# Residue replacements in a nanobody directed at a Vibrio DUF3293 protein

A helix-borne tryptophan, met by both framework and CDR2 side chains of the starting nanobody, was the most distinctive residue of the site on the target, a DUF3293 domain-containing protein from Vibrio. All structures and binding outcomes here were computer predictions, not measurements.

Target sequence: MRKYQINDWLWQAYASTHFVFSLPFPSPEFSIITAWNPQSCRLSYRENRANNEQLCQQFNSYPWAPVLAGDAAFEWVEESFAVAICLELALNLGRKFEQNAIFYVQNETVFLHSCIDSRCDELGVLSERIYVSG

Starting nanobody: QVQLVESGGGLVQAGGSLRLSCAASGSPLSNLNVGWYRQAPGKQRELVAAISYFGAIYYADSVKGRFTLSRDNAKNTVYLQMNSLKPEDTAVYYCNVNTGRSYWGQGTQVTVSS

Structure prediction before any mutation:
Amino acid sequence: MRKYQINDWLWQAYASTHFVFSLPFPSPEFSIITAWNPQSCRLSYRENRANNEQLCQQFNSYPWAPVLAGDAAFEWVEESFAVAICLELALNLGRKFEQNAIFYVQNETVFLHSCIDSRCDELGVLSERIYVSG
Amino acid sequence: QVQLVESGGGLVQAGGSLRLSCAASGSPLSNLNVGWYRQAPGKQRELVAAISYFGAIYYADSVKGRFTLSRDNAKNTVYLQMNSLKPEDTAVYYCNVNTGRSYWGQGTQVTVSS
């Protein structure tokens, strides 16, 4: 059994994530993944950009696009990727880049998946989790 | 790599106040998820209040409105202001930081007498 667990309050904060896409992502199934702030430790923008460059190199053969992921008010934002890979590969990448969780979108429904254990929550329709300023 | 030192515990009468401090070395607390836990005799350790590196704040229902979590980045310290204390708040209070592994302080005793 792993020593680290995601506290329920932190999991609920992840479950409130909203997204900004430049264009609708054209796959019916895709993952949303970041390499920002590994181990839940805030890093500088330069470090996070470098981590994301390493993550993006893993997407060579799969369609992908940048996505912003943030809290409901978008007061905190992490640069992320939508990528047309299966859940298993997405979880492996999330673990490699020391992320607590990733998102998986299937037929417009968003799921939150733990990288640490088997926890998964259905979050509802993606369109209701798009950030709208203002 | 992160060292945590709690202080501010003690004996106080019901209705009184205490402020707990958690001072850190090794890493800025503002970049970390920081939590206060407590454990009363014969009970499981429970999360009381927490703040994430991205600013999300949590309070347990039993302490909402009475306890306030705050942070002084210049002193690399997180505080738990405990007001309107009740005998049920009697416990050892622990500061915790989570960065892929957990770091704990030694704890500070809070005793609330009736």

Numbering runs sequentially along each chain, not by an antibody scheme. Binder Leu47, Ala50, Ser52 and Tyr58 surrounded that tryptophan, target Trp9, while CDR1 lay along target Cys41 and Arg42. Each mutant was compared with the reference, the best design up to that point.

## 1. Ser30Trp and Phe54Leu

In the Ser30Trp/Phe54Leu mutant, predicted recognition of the target was far poorer than in the reference. In CDR2, Phe54 had rested against target Leu10, Ala13, Tyr14 and Trp76, whereas Ser30 in CDR1 only grazed target Arg42. No reliable binding mode emerged. Leucine may have underfilled the hydrophobic patch, although the added tryptophan could also have interfered.

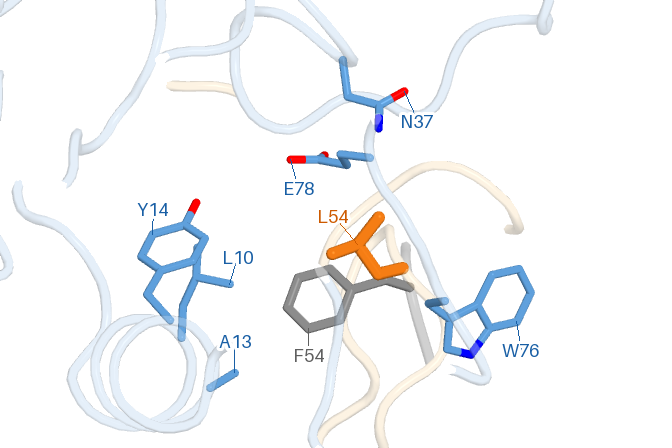
Phe54Leu, with the old side chain gray, the new one orange, and target residues including Leu10, Tyr14 and Trp76 blue. Here and below, any dashes link polar atoms that lie close in one sampled model; the description keeps to bonds found in a majority of the models.

## 2. Tyr53Asp and Thr99Glu

In this binder, Tyr53Asp with Thr99Glu sharply reduced predicted binding. Tyr53 in CDR2 had contacted target Asn37, Ser40, Arg42 and Trp76 and hydrogen-bonded to Glu78; Thr99 in CDR3 only brushed target Gln39. The mutant could not be placed with confidence. Aspartate plausibly sacrificed the ring's packing and brought negative charge near target Glu78.

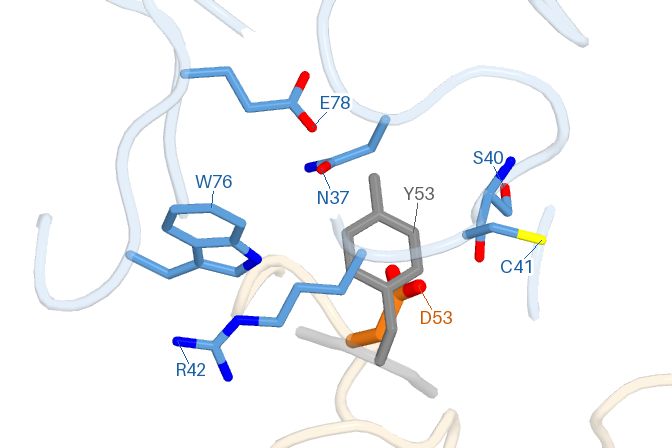
Tyr53Asp beside target Asn37, Arg42, Trp76 and Glu78.

## 3. Ile51Val and Tyr53Leu

Seemingly, the Ile51Val/Tyr53Leu mutant's computed affinity was far lower than the reference's. Its position on the target was uncertain. Binder Ile51 had scarcely reached target Trp9, so suspicion fell on Leu53, which was hydrophobic but lacked both the flat ring and the hydroxyl that had bonded to target Glu78.

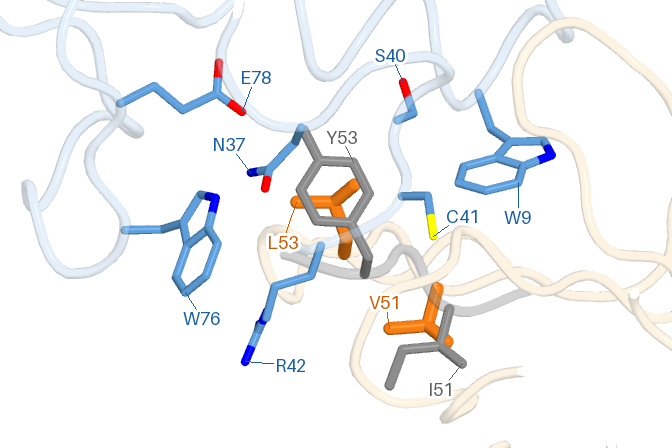
Tyr53Leu and Ile51Val with target Trp9, Arg42, Trp76 and Glu78.

## 4. Asn33Ser and Tyr53Gly

As a result of Asn33Ser and Tyr53Gly, much predicted affinity was lost. Asn33 in CDR1 had lightly touched target Leu10 and Ser40, and the mutant gave no dependable complex. Glycine removed the binder's Tyr53 side chain entirely, probably leaving a gap and loosening CDR2.

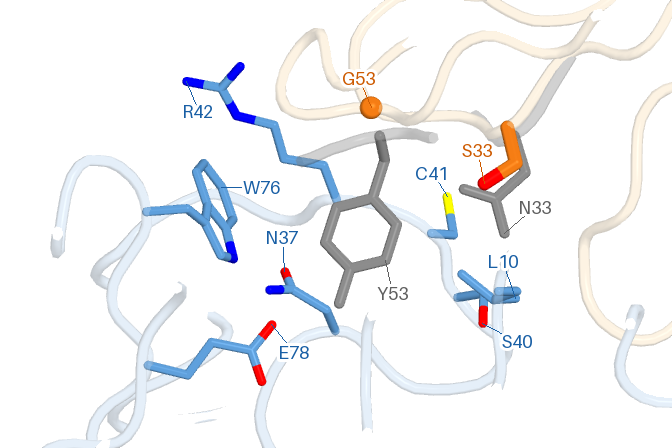
Tyr53Gly and Asn33Ser, overlaid on the reference pose, with target Leu10, Ser40, Arg42 and Trp76.

## 5. Leu32Phe and Ser52Asp

In the Leu32Phe/Ser52Asp mutant, modelled recognition was much poorer than in the reference. Binder Leu32 had lain against target Cys41, and binder Ser52 against target Trp9; the new contacts could not be assigned reliably. Burying a carboxylate beside the indole may have been costly, as may the bulkier phenylalanine.

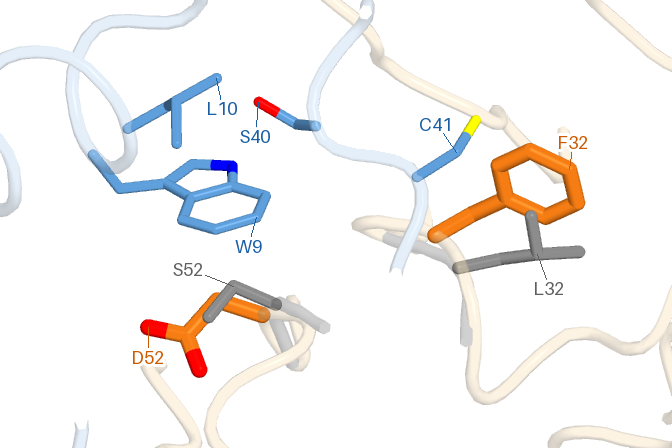
Ser52Asp and Leu32Phe near target Trp9, Leu10, Ser40 and Cys41.

## 6. Ser52Trp and Thr99Leu

In this binder, Ser52Trp with Thr99Leu greatly reduced expected binding. No convincing arrangement was found. Tryptophan probably could not fit where the small serine had met target Trp9, though an effect of binder Leu99, near target Gln39, was not excluded.

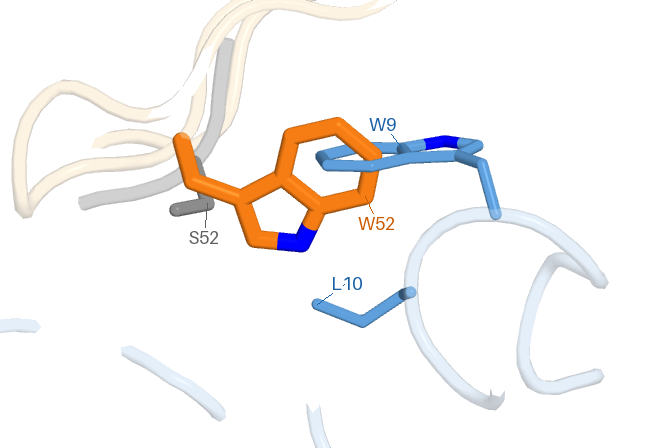
Ser52Trp, overlaid on the reference pose, beside target Trp9 and Leu10.

## 7. Asn31Gly and Asn98Gly

The Asn31Gly/Asn98Gly mutant's predicted affinity appeared far lower than the reference's. Binder Asn31 had packed against target Arg42 and shared a backbone-to-backbone hydrogen bond with it, while Asn98 in CDR3 met target Tyr4. The mutant's placement was unresolved. Glycine can still form backbone bonds, so lost packing or added flexibility seemed the likelier cause.

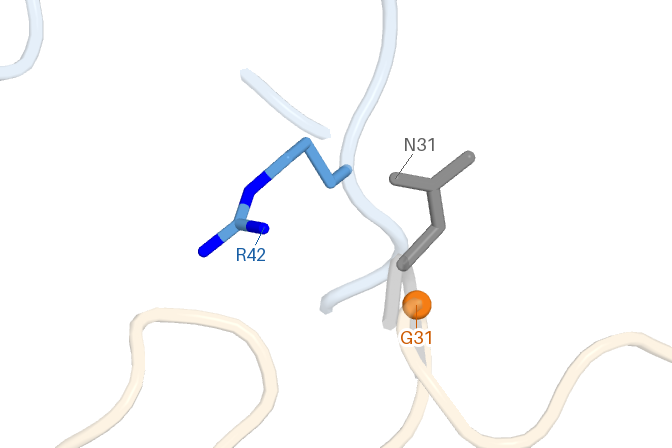
Asn31Gly next to target Arg42.

## 8. Ser52Ala and Asn98Asp

As a result of Ser52Ala and Asn98Asp, predicted affinity was gained, and this mutant became the reference. Binder Ala52 still lay against target Trp9, and binder Asp98 against target Tyr4. A small nonpolar side chain may have suited the indole better than a hydroxyl, but the unchanged contacts did not explain the gain or single out either replacement.

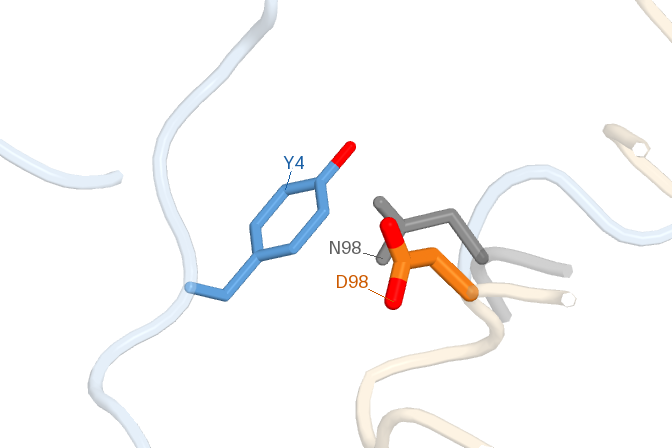
Asn98Asp next to target Tyr4.

## 9. Asn31Gln and Tyr53Thr

In the Asn31Gln/Tyr53Thr mutant, computed recognition fell far below the reference's. No trustworthy complex was obtained. Threonine was presumably too short to reach target Trp76 and Glu78 as tyrosine had, and the longer glutamine may have disturbed the fit against target Arg42.

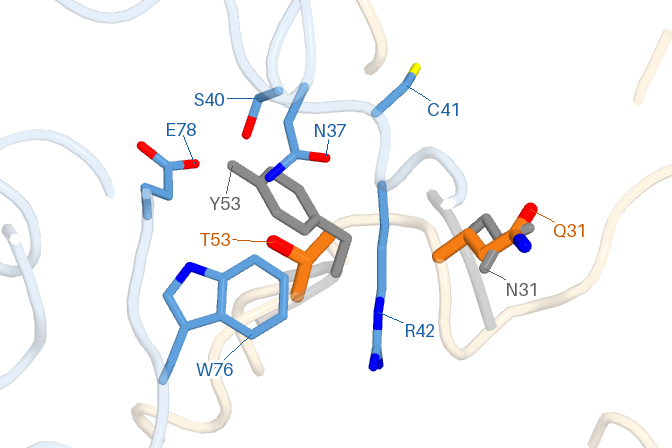
Tyr53Thr and Asn31Gln with target Asn37, Arg42, Trp76 and Glu78.

## 10. Phe54Trp and Gly100Arg

In this binder, Phe54Trp with Gly100Arg boosted predicted binding, and both were carried forward. Binder Trp54 retained contact with target Leu10 and Trp76 and met Tyr14 in place of Ala13. In CDR3, where glycine had only skimmed target Gln39, Arg100 lay against target Tyr4 and Gln39 and hydrogen-bonded to target Asn100 and the Gln99 backbone.

Binder Asn33 and Tyr53 gained hydrogen bonds to the target's Ser40 backbone and Asn37, respectively, while binder Asp98 left target Tyr4. The broader ring, the arginine's long polar reach, or both could have contributed.

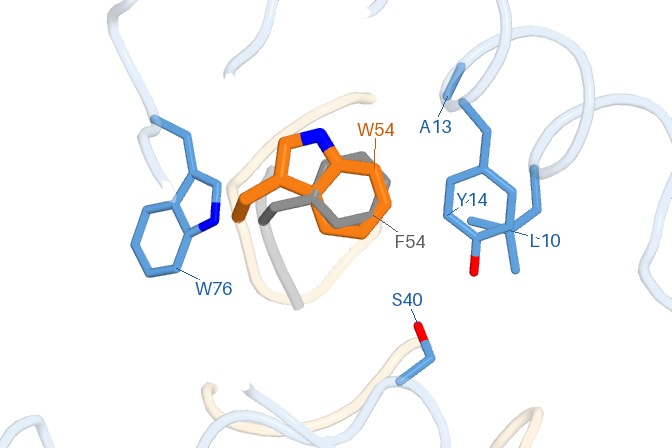
Phe54Trp among target Leu10, Ala13, Tyr14 and Trp76.

## 11. Asn33Pro and Arg100Gly

Seemingly, the Asn33Pro/Arg100Gly mutant's modelled affinity was much lower than the reference's. Proline touched target Trp9 and Ser40 but lacked asparagine's hydrogen bonds to Ser40. Glycine gave up arginine's contacts, keeping only a faint one with target Gln39. These losses apparently outweighed a new backbone hydrogen bond from binder Ser30 to target Arg42.

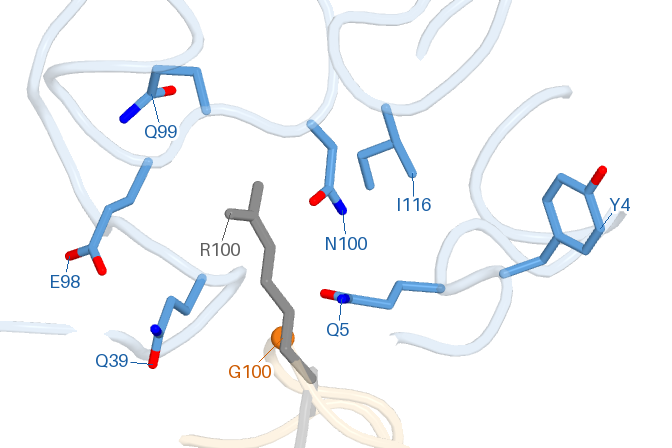
Arg100Gly near target Tyr4, Gln39, Gln99 and Asn100.

## 12. Ala50Trp and Trp54Met

As a result of Ala50Trp and Trp54Met, a great deal of predicted affinity was lost. Binder Trp50 reached target Asn7 and Leu10 as well as Trp9, but binder Met54 kept only target Trp76. Binder Ala52 parted from target Trp9, and the hydrogen bonds to target Asn37 and the Ser40 backbone disappeared. The added bulk may have displaced CDR2 while methionine left the hydrophobic patch partly uncovered.

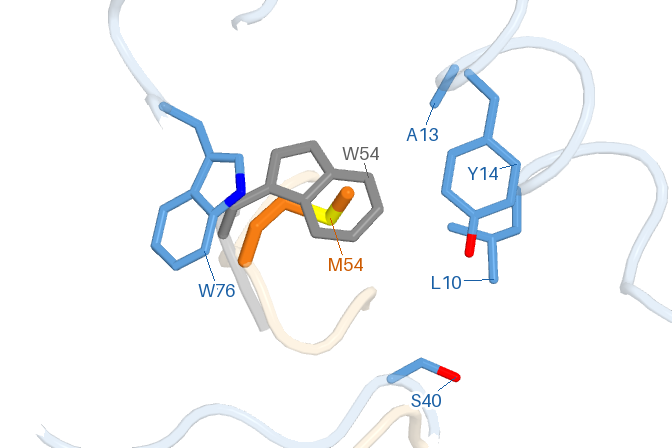
Trp54Met among target Leu10, Ala13, Tyr14 and Trp76.

## 13. Pro28Ile and Thr99Ser

In the Pro28Ile/Thr99Ser mutant, predicted recognition improved over the reference, and both replacements were kept. Position 28 in CDR1 made no persistent target contact before or after. Binder Ser99 exchanged threonine's packing against target Cys41 for a marginal touch on Tyr4, and binder Asn33 lost its bond to the target Ser40 backbone. The contacts did not account for the improvement.

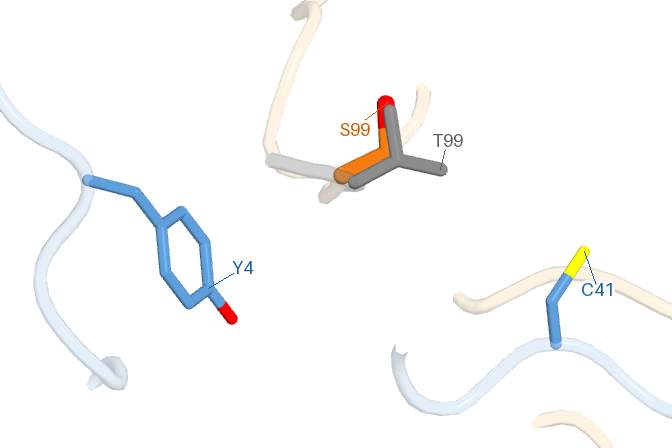
Thr99Ser with target Tyr4 and Cys41.

## 14. Ser30Glu and Trp54Leu

In this binder, Ser30Glu with Trp54Leu reduced computed binding. Glutamate formed a salt bridge with target Arg42, which serine had hardly touched. Leucine contacted target Arg42, Trp76 and Glu78 but abandoned Leu10, Ala13 and Tyr14, and binder Tyr53 lost its bond to target Asn37 and its packing against Trp76. The salt bridge and gains elsewhere, including a hydrogen bond from binder Tyr37 to target Trp9, apparently could not make up for the missing aromatic ring.

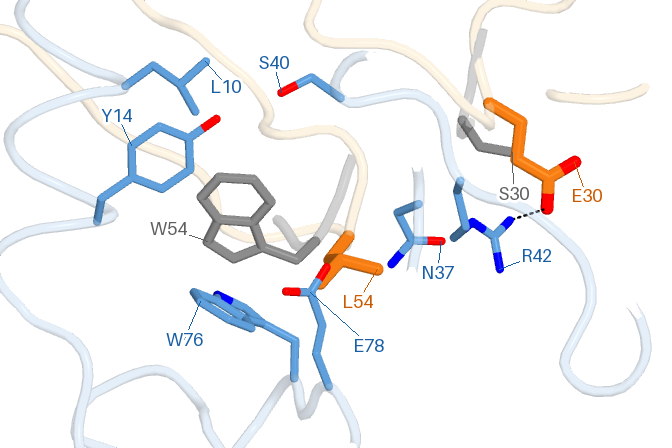
Trp54Leu and Ser30Glu with target Leu10, Tyr14, Arg42 and Trp76.

## 15. Asn33Ser and Arg100Leu

The Asn33Ser/Arg100Leu mutant's expected affinity seemed lower than the reference's. Serine stayed against target Trp9 but no longer bonded to Ser40. Leucine met target Gln39 and Glu98 but lost arginine's contact with Tyr4 and bond to Asn100. The binder's CDR2 also lost its bond to target Asn37 and its contact with Tyr14. New hydrogen bonds to target Asn7 and Arg42 apparently did not compensate.

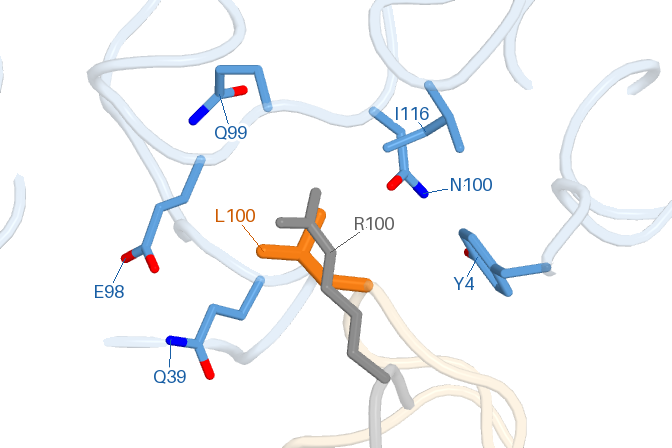
Arg100Leu near target Tyr4, Gln39, Glu98 and Asn100.

## Final design and site preferences

Mutant 13 was the best design overall, carrying Pro28Ile, Ser52Ala, Phe54Trp, Asn98Asp, Thr99Ser and Gly100Arg. Its predicted binding far exceeded that of the starting nanobody, and its interface was modelled with confidence.

Final sequence: QVQLVESGGGLVQAGGSLRLSCAASGSILSNLNVGWYRQAPGKQRELVAAIAYWGAIYYADSVKGRFTLSRDNAKNTVYLQMNSLKPEDTAVYYCNVDSRRSYWGQGTQVTVSS

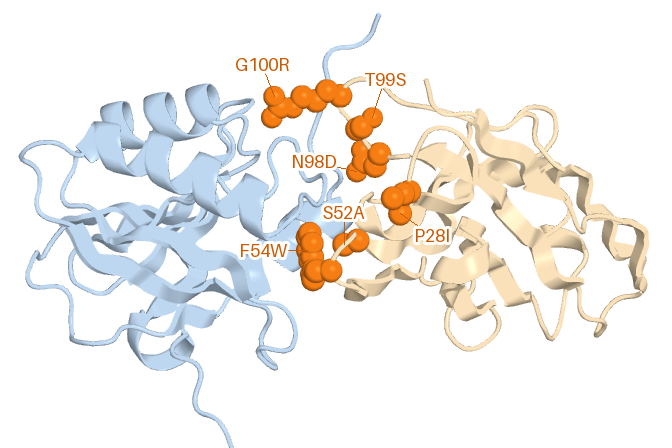
The final complex, with the target pale blue, the binder pale orange and the side chains that differ from the start as orange spheres.

Because replacements came in pairs, preferences at single positions remained inferences. The predictions favored an aromatic pair in CDR2: Tyr53, packed against target Ser40, Arg42 and Trp76 and bonded to Asn37 and Glu78, and a large ring at binder position 54 covering target Leu10, Ala13, Tyr14 and Trp76. Around target Trp9, they favored small side chains at binder positions 50 and 52, flanked by Leu47 and Tyr58.

Polar binder residues completed the preferred interface: Asn31 paired with target Arg42, Asn33 with target Ser40, Asp98 with target Asn7, and Arg100 with target Tyr4, Gln39 and Asn100. The predictions disfavored binders with nonaromatic residues at 53 or 54, bulk at 50 or 52, negative charge at 52, or replacements of Asn31, Asn33 or Arg100.